How can a nanobody grip a largely helical patch where charged side chains lie beside greasy ones? Burying nonpolar surface favors binding, but any charge buried with it gives up water and needs a partner. This is the problem posed by the bacterial CRISPR-associated endoribonuclease Cas2. Structures and outcomes here are all computed rather than measured, so read every effect on binding as a prediction.

The target sequence is: MRRSWHCKAQQLVDLLVAYDIADTQGSGAKRLRAVHDLCCGYGTRVQFSVFECRLTPARYATLTSELEAIIDTTRDCVHIYHFGRPLPECKTVLGTPSRRDVGDTWIL

The starting nanobody is: QVQLQESGGGLVQAGGSLRLSCTYSGQTAGLHTLGWFRQAPGKERETVATIRRFIPDTQYADAVKGRFTISRDNAKDTVYLEMNSLKPEDTAVYYCASETWYYNGRSEDNWGQGTQVTVSS

Predicted starting complex, target first:
């Protein structure tokens, strides 16, 4: 039982994950679904293929390992942008805010 | 919610084999890990095997290592448990379960209804 072996403070990092999956009407359809499903466990979707995440280094490493396992590294692209400040301080939103991650139903 | 449907349970003689299947459906966003658990009468539910949804990371209970194999077919949204060299002590209700991760760090478990496996001597 090891309770004191972590000596370093863990910091949350704000990230933007943007992906572009090739061949989404063919072999990429399942990869696109998988990337979307994966990212929903790490962040909130703000555009079709863009997620905002706030992660520890450990969760970030897990996310990247899983992304690499899903994508076709010869055809697909994932950009991950790291922010030194909280994302809400670094963005401007115009128009209608994005929907919640849990389905497309609004109750107003 | 994720919905889980098990199949493949039954009665088998000691030394025999069975293959359990579990199909998951519903809200699969964030679905991270799938697994098989079992509960014998009068005992607590215990982990049998788990598999990560998107990488081939598996874990097994010591009691089943070398005899049971967990696998998945993501094209069919299905996870399997191949059970070989079955023993009477493997008799239990077997449950499929899933773990969903949420962006805020919380997780949620979902459970199937269970399928009976009975191993006769």
């Amino acid at each position: 039982m090891r309770r004191s072996w972590h000596c370093k403070a863990q910091q949350l990092v704000d990230l933007l994950v943007a992906y572009d999956i090739a061949d989404t009407q063919g072999s990429g359809a399942k990869r696109l679904r998988a990337v979307h499903d994966l990212c929903c466990g790490y962040g909130t979707r703000v555009q079709f293929s863009v997620f905002e995440c706030r992660l520890t280094p450990a969760r970030y490493a897990t996310l990247t390992s899983e992304l690499e396992a899903i994508i076709d590294t010869t055809r697909d692209c994932v950009h991950i942008y790291h922010f030194g400040r909280p994302l809400p301080e670094c963005k401007t939103v115009l128009g209608t805010p994005s929907r919640r991650d849990v389905g497309d139903t609004w109750i107003l | 919610q994720v919905q889980l449907q098990e199949s493949g349970g039954g009665l088998v003689q000691a030394g025999g084999s069975l293959r359990l299947s579990c199909t998951y459906s519903g809200q699969t966003a964030g679905l991270h890990t799938l697994g098989w658990f079992r509960q014998a009468p009068g005992k607590e539910r215990e982990t049998v095997a788990t598999i990560r949804r998107f990488i081939p990371d598996t874990q097994y209970a010591d009691a089943v290592k070398g005899r049971f194999t967990i696998s998945r077919d993501n094209a069919k949204d299905t996870v399997y448990l191949e059970m070989n060299s079955l023993k009477p002590e493997d008799t239990a209700v077997y449950y499929c379960a899933s773990e969903t991760w949420y962006y805020n760090g919380r997780s949620e478990d979902n459970w199937g209804q269970g399928t009976q496996v009975t191993v006769s001597s």

Numbering runs sequentially along each chain. At the outset, the binder's CDR1 and framework Asp77 meet the target helix bearing Arg33 and Asp37. CDR2 spans that helix and the one bearing Glu66, while CDR3 lies over target Gly41 to Thr44 and Arg59. Substitutions are always in the binder, and each candidate is compared with its parent, the best design so far.

After p.Phe54Trp and p.Tyr102Phe, how well does the nanobody bind? Probably better than before. In CDR2, Trp54 keeps the old ring's contacts with target Ala34, Leu38 and Ile70 and also reaches Glu66, while binder Trp101 gains target Thr62. CDR3 position 102 only grazes target Cys40 and Gly41 with either ring. The broader indole may bury more surface, though the two effects are not separated. This candidate becomes the parent.

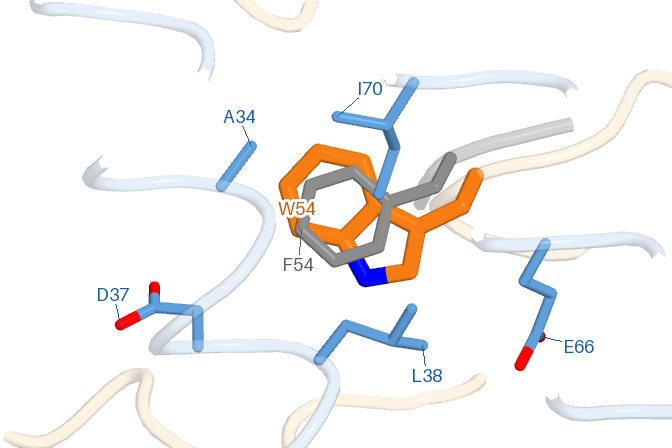
The p.Phe54Trp site near target Ala34, Leu38, Glu66 and Ile70, with the old side chain gray, the new one orange and target residues blue. Each close-up shows one of several predicted models, with close polar atoms joined by dashes; the description keeps to bonds found in a majority of the models.

Do p.Thr28Tyr, p.Ala29Ser and p.Phe102Lys improve the fit to the target? No, predicted binding worsens greatly. Thr28 in CDR1 hydrogen-bonds to target Asp37, whereas tyrosine merely brushes it and Arg33. Ser29 still rests against target Cys40, and Lys102 remains peripheral. The lost bond is a plausible cause, and a new one from the binder's Gly105 backbone to target Arg59 does not compensate.

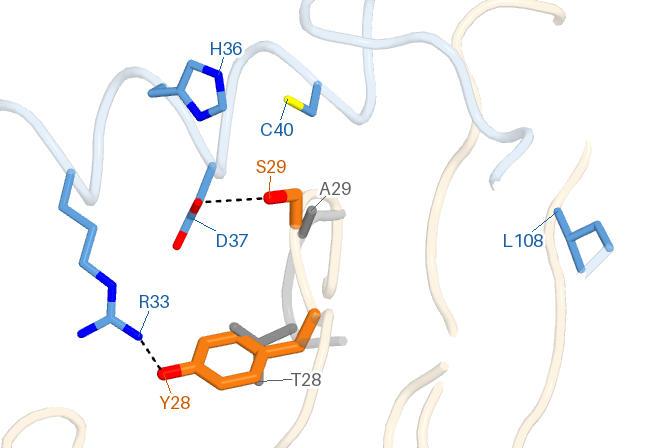
Substitutions p.Ala29Ser and p.Thr28Tyr beside target Arg33, Asp37 and Cys40.

What is the verdict on p.Arg52Ile with p.Gly105Leu? Strongly detrimental in the model, which no longer places the binder reliably. Isoleucine cannot replace the salt bridge from Arg52 in CDR2 to target Glu66. Since Gly105 in CDR3 hardly meets target Arg59, the missing charge is the likelier culprit.

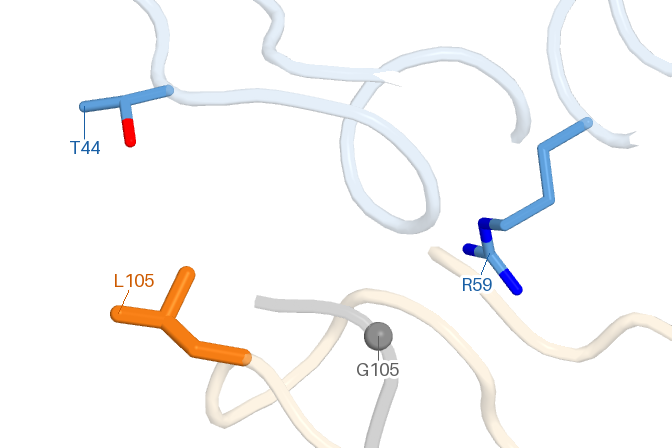
Substitution p.Gly105Leu, laid onto the parent's pose, near target Thr44 and Arg59.

Would a candidate with p.Ile55Val and p.Phe102Tyr bind better or worse than the parent? Neither; the prediction is about the same. The shorter Val55 in CDR2 still lies against target Glu66, the ring at 102 stays marginal, and binder Tyr103 picks up target Thr44. Removing a methylene here and restoring a hydroxyl there seems to matter little. The parent stays.

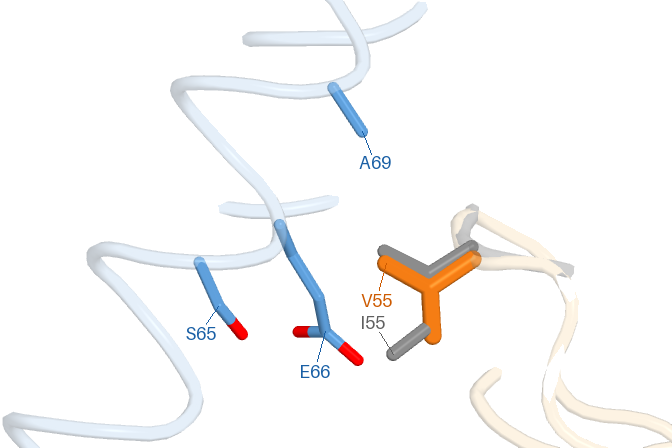
Substitution p.Ile55Val beside target Ser65, Glu66 and Ala69.

Does the candidate with p.Arg53Trp and p.Trp54Leu hold on more tightly? Seemingly not; its predicted grip loosens greatly, and its position becomes uncertain. The parent's Arg53 lies against target Asp37 and forms a salt bridge that tryptophan cannot make. Leucine also offers less surface to the nonpolar patch around target Leu38. Either CDR2 change could be responsible.

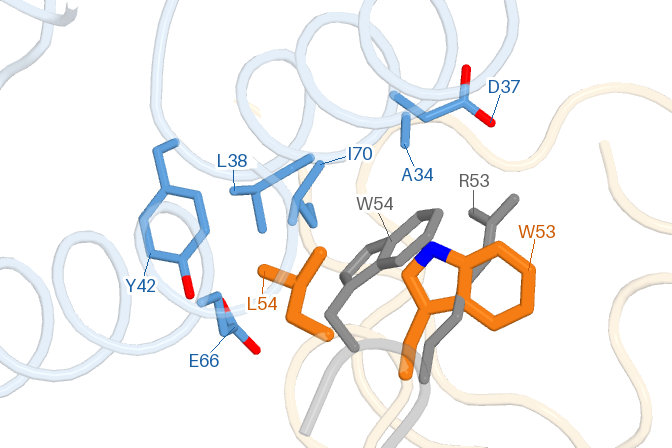
Substitutions p.Trp54Leu and p.Arg53Trp, laid onto the parent's pose, near target Ala34, Asp37, Leu38 and Ile70.

What, is the predicted effect of p.Thr28Val, p.Ala29Gly and p.Arg53His? Negative, and heavily so. Valine resembles threonine but lacks the hydroxyl to bond with target Asp37, Gly29 scarcely reaches target Cys40, and His53 makes no lasting contact in place of the salt bridge. The binder shifts, and its His32 loses a hydrogen bond to target Glu66. Stripping partners from Asp37 probably drives the loss.

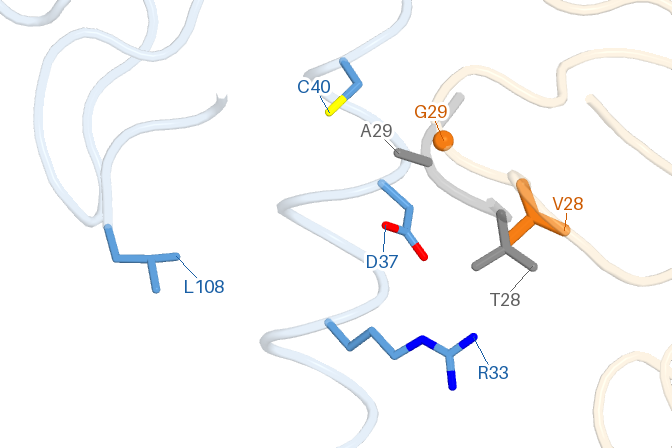
Substitutions p.Ala29Gly and p.Thr28Val near target Arg33, Asp37 and Cys40.

After p.Ala29Tyr and p.Trp101Thr, how well does the nanobody bind? Probably far less well, with no dependable docking arrangement. Tyrosine may crowd the spot where Ala29 meets target Cys40. In CDR3, threonine is too small to cover target Gly41, Tyr42, Arg59 and Thr62 as Trp101 does.

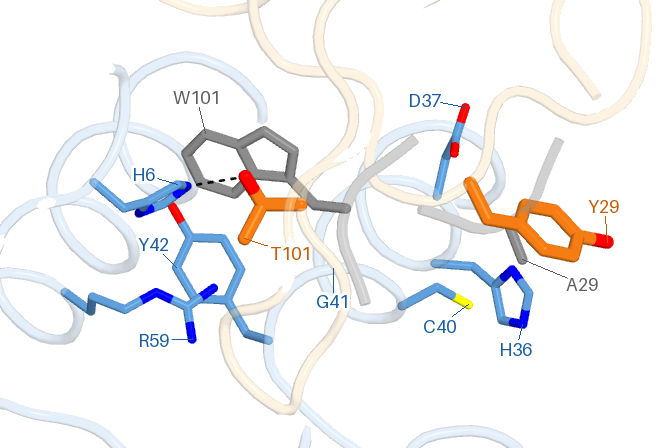
Substitutions p.Ala29Tyr and p.Trp101Thr with target Cys40, Gly41, Tyr42 and Arg59.

Do p.Gly30Pro, p.Phe102Leu and p.Gly105Asp improve complementarity? No, computed binding falls sharply, and the placement is unreliable. Gly30 in CDR1 makes a backbone-to-backbone hydrogen bond with target Asp37. Proline lacks an amide hydrogen and restricts the backbone, so it may disrupt that pairing. The other replaced residues touch the target only lightly, but cannot be cleared of blame.

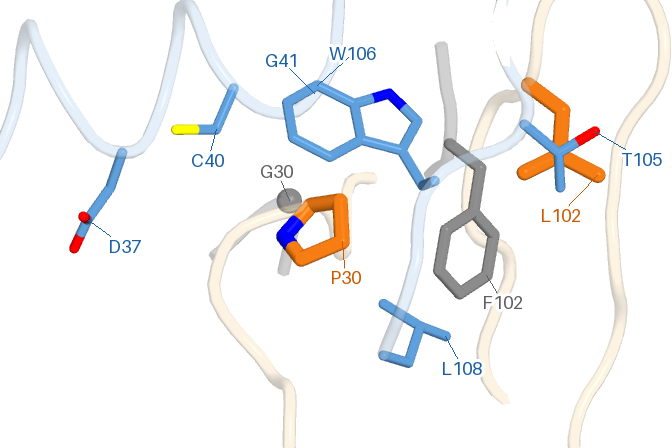
Substitutions p.Gly30Pro and p.Phe102Leu near target Asp37, Cys40 and Gly41.

What is the verdict on p.His32Gln with p.Ile55Thr? Detrimental, by prediction. Position 32 in CDR1 trades its hydrogen bond with target Glu66 for one with the backbone of target Leu38, and binder Trp101 loses target Thr62. Thr55 still meets Glu66, but its more polar side chain may suit that contact less well than isoleucine or valine.

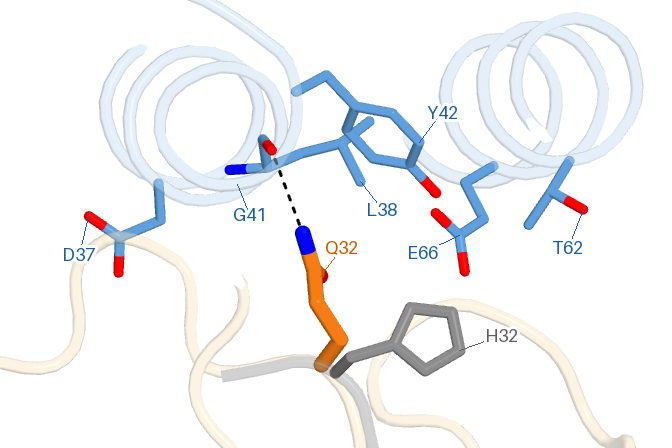
Substitution p.His32Gln among target Leu38, Tyr42, Thr62 and Glu66.

Would a candidate with p.Gly30Pro, p.Arg52Asn and p.Gly105Asp bind better or worse than the parent? Far worse in the model, which cannot settle on a position. Neutral Asn52 cannot form the salt bridge to target Glu66, and proline again threatens the backbone bond to Asp37. Asp105 might in principle pair with target Arg59, but there is no sign of a rescue.

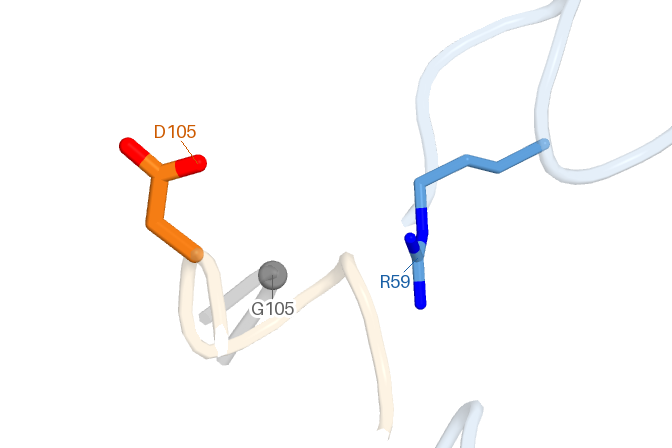
Substitution p.Gly105Asp, laid onto the parent's pose, beside target Arg59.

Does the candidate with p.Trp54Phe, p.Tyr103Pro and p.Gly105Tyr hold on more tightly? Seemingly yes, as modeled. Where glycine offers almost nothing, Tyr105 lies against target Thr56 and Arg59 and hydrogen-bonds to the Thr56 backbone. Pro103 keeps the contact with target Gly43 and adds Tyr42. These CDR3 gains appear to outweigh the losses: Phe54 keeps its nonpolar neighbors but leaves target Glu66, binder His32 loses its bond to Glu66, and binder Trp101 leaves Thr62. This candidate is the new parent.

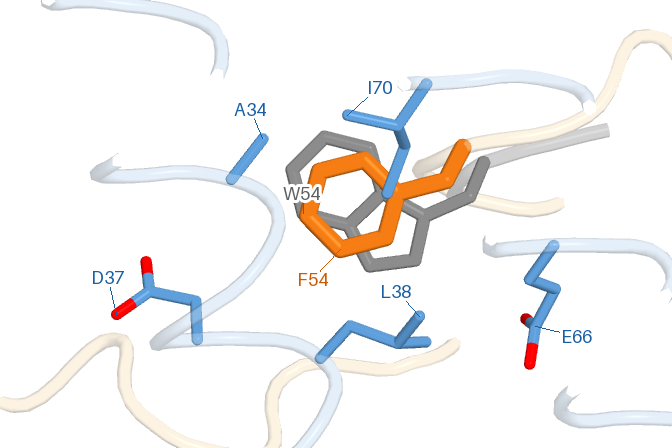
Substitution p.Trp54Phe among target Ala34, Leu38, Glu66 and Ile70.

What, is the predicted effect of p.His32Phe, p.Arg52Ser and p.Arg53Leu? Negative, by a wide margin, and no trustworthy arrangement emerges. His32 now only skims target Tyr42, Thr62 and Glu66, so the likelier cause is the removal of the arginine salt bridges to target Glu66 and Asp37.

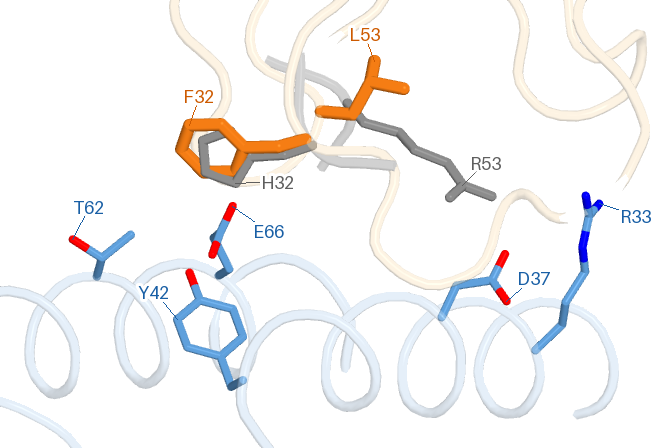
Substitutions p.His32Phe and p.Arg53Leu, laid onto the parent's pose, near target Arg33, Asp37, Tyr42 and Glu66.

After p.Thr28Ile, p.Ile55Met and p.Tyr105Trp, how well does the nanobody bind? Probably much less well, and where it sits is unclear. Isoleucine cannot hydrogen-bond to target Asp37, and tryptophan may not reproduce the bond from Tyr105 to the target's Thr56 backbone. Methionine puts a more flexible chain at the Glu66 contact, with an effect that cannot be singled out.

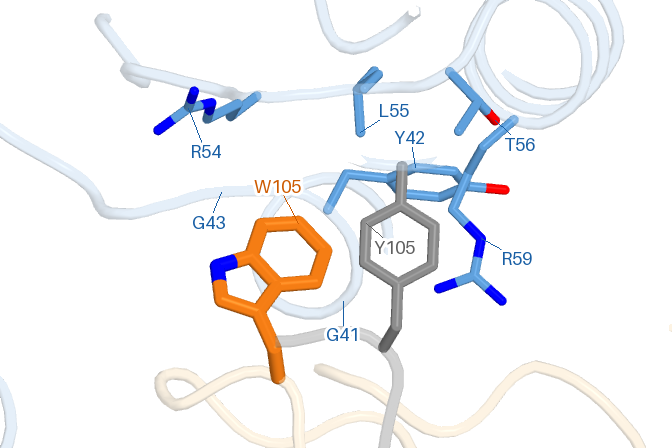
Substitution p.Tyr105Trp, laid onto the parent's pose, near target Arg54, Thr56 and Arg59.

Do p.Ile55Leu, p.Asn104Asp and p.Ser107Thr improve the fit? Yes, predicted binding improves. Leu55 keeps target Glu66 and adds Ser65, perhaps because it branches farther from the backbone. CDR3 positions 104 and 107 make no persistent target contact before or after, so the contacts cannot explain any share they have in the gain. All three substitutions pass into the parent.

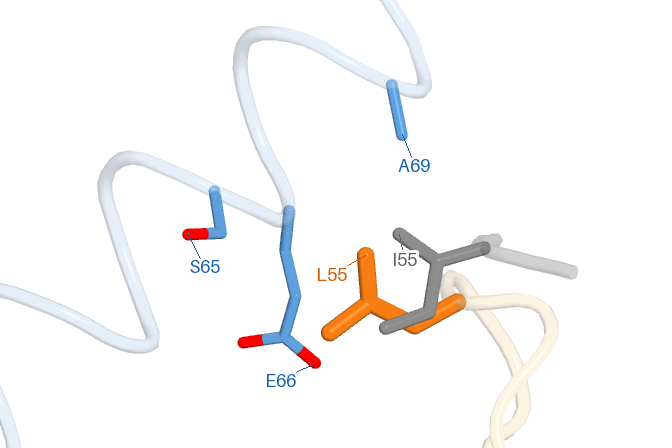
Substitution p.Ile55Leu beside target Ser65, Glu66 and Ala69.

What is the verdict on p.Gly30Asp, p.Arg53Ala and p.Phe102Trp? Severely detrimental in the prediction, with no reliable placement. Alanine removes the salt bridge to target Asp37, while Asp30 brings a negative charge to the position whose backbone bonds with that same acid. Repulsion may thus replace attraction. Tryptophan adds bulk where Phe102 only brushes target Gly41 and Arg59.

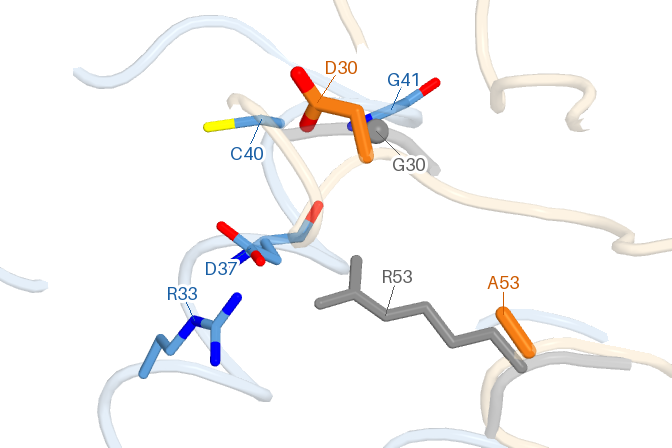
Substitutions p.Gly30Asp and p.Arg53Ala, laid onto the parent's pose, near target Arg33, Asp37 and Cys40.

Would a candidate with p.Arg52Lys, p.Phe102Leu and p.Pro103Phe bind better or worse than the parent? Far worse, as computed. Lys52 keeps the charge yet fails to engage target Glu66, suggesting that arginine's reach and forked tip matter. Leu102 stays peripheral, Phe103 keeps target Gly43 but swaps Tyr42 for Thr44, and binder Tyr105 no longer lies against Thr56. A restored bond from binder His32 to Glu66 does not offset this.

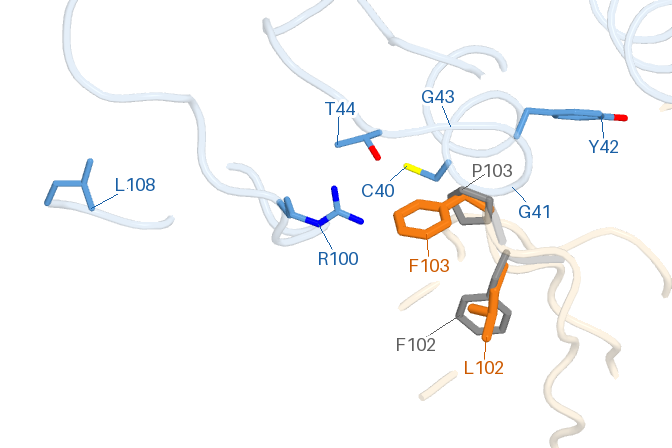
Substitutions p.Pro103Phe and p.Phe102Leu along target Cys40 to Thr44.

The best design overall carries p.Ile55Leu, p.Tyr102Phe, p.Tyr103Pro, p.Asn104Asp, p.Gly105Tyr and p.Ser107Thr. It is predicted to bind far better than the start, through a confidently modeled interface.

Its sequence is: QVQLQESGGGLVQAGGSLRLSCTYSGQTAGLHTLGWFRQAPGKERETVATIRRFLPDTQYADAVKGRFTISRDNAKDTVYLEMNSLKPEDTAVYYCASETWFPDYRTEDNWGQGTQVTVSS

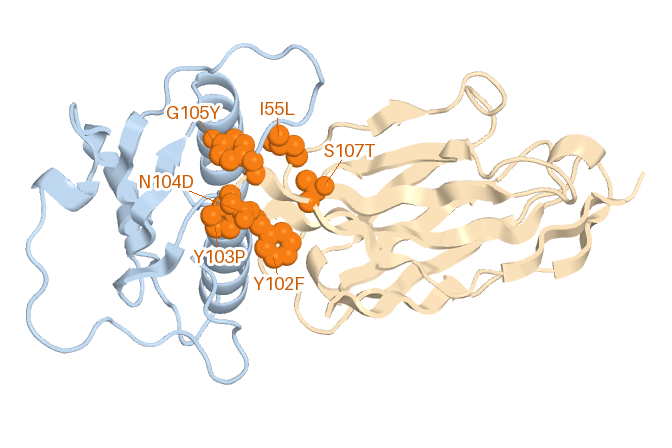
The whole final complex, with the target pale blue, the binder pale orange and side chains that differ from the start as orange spheres.

What, then, does this target want? The predictions favor keeping partners for its acids: binder Arg52 for target Glu66, and binder Arg53, Thr28 and the Gly30 backbone for target Asp37. Target Arg33 pairs with binder Asp77 and Thr28, and its closeness to the like charge of Arg53 appears tolerable.

Around this polar core, the models favor a small Ala29 against target Cys40, an aromatic ring at binder position 54 over target Ala34, Leu38 and Ile70, and an aliphatic residue at 55, with leucine in the best design. In CDR3 they favor Trp101 across target Gly41, Tyr42 and Arg59, Pro103 against target Tyr42 and Gly43, and Tyr105, which in the final model bonds to the backbones of target Arg54 and Thr56. Binder position 102 accepts phenylalanine or tyrosine.

The predictions argue against replacing either CDR2 arginine, altering binder residues 28 to 30, or shrinking Trp101. Because substitutions always come in groups, each preference remains an inference.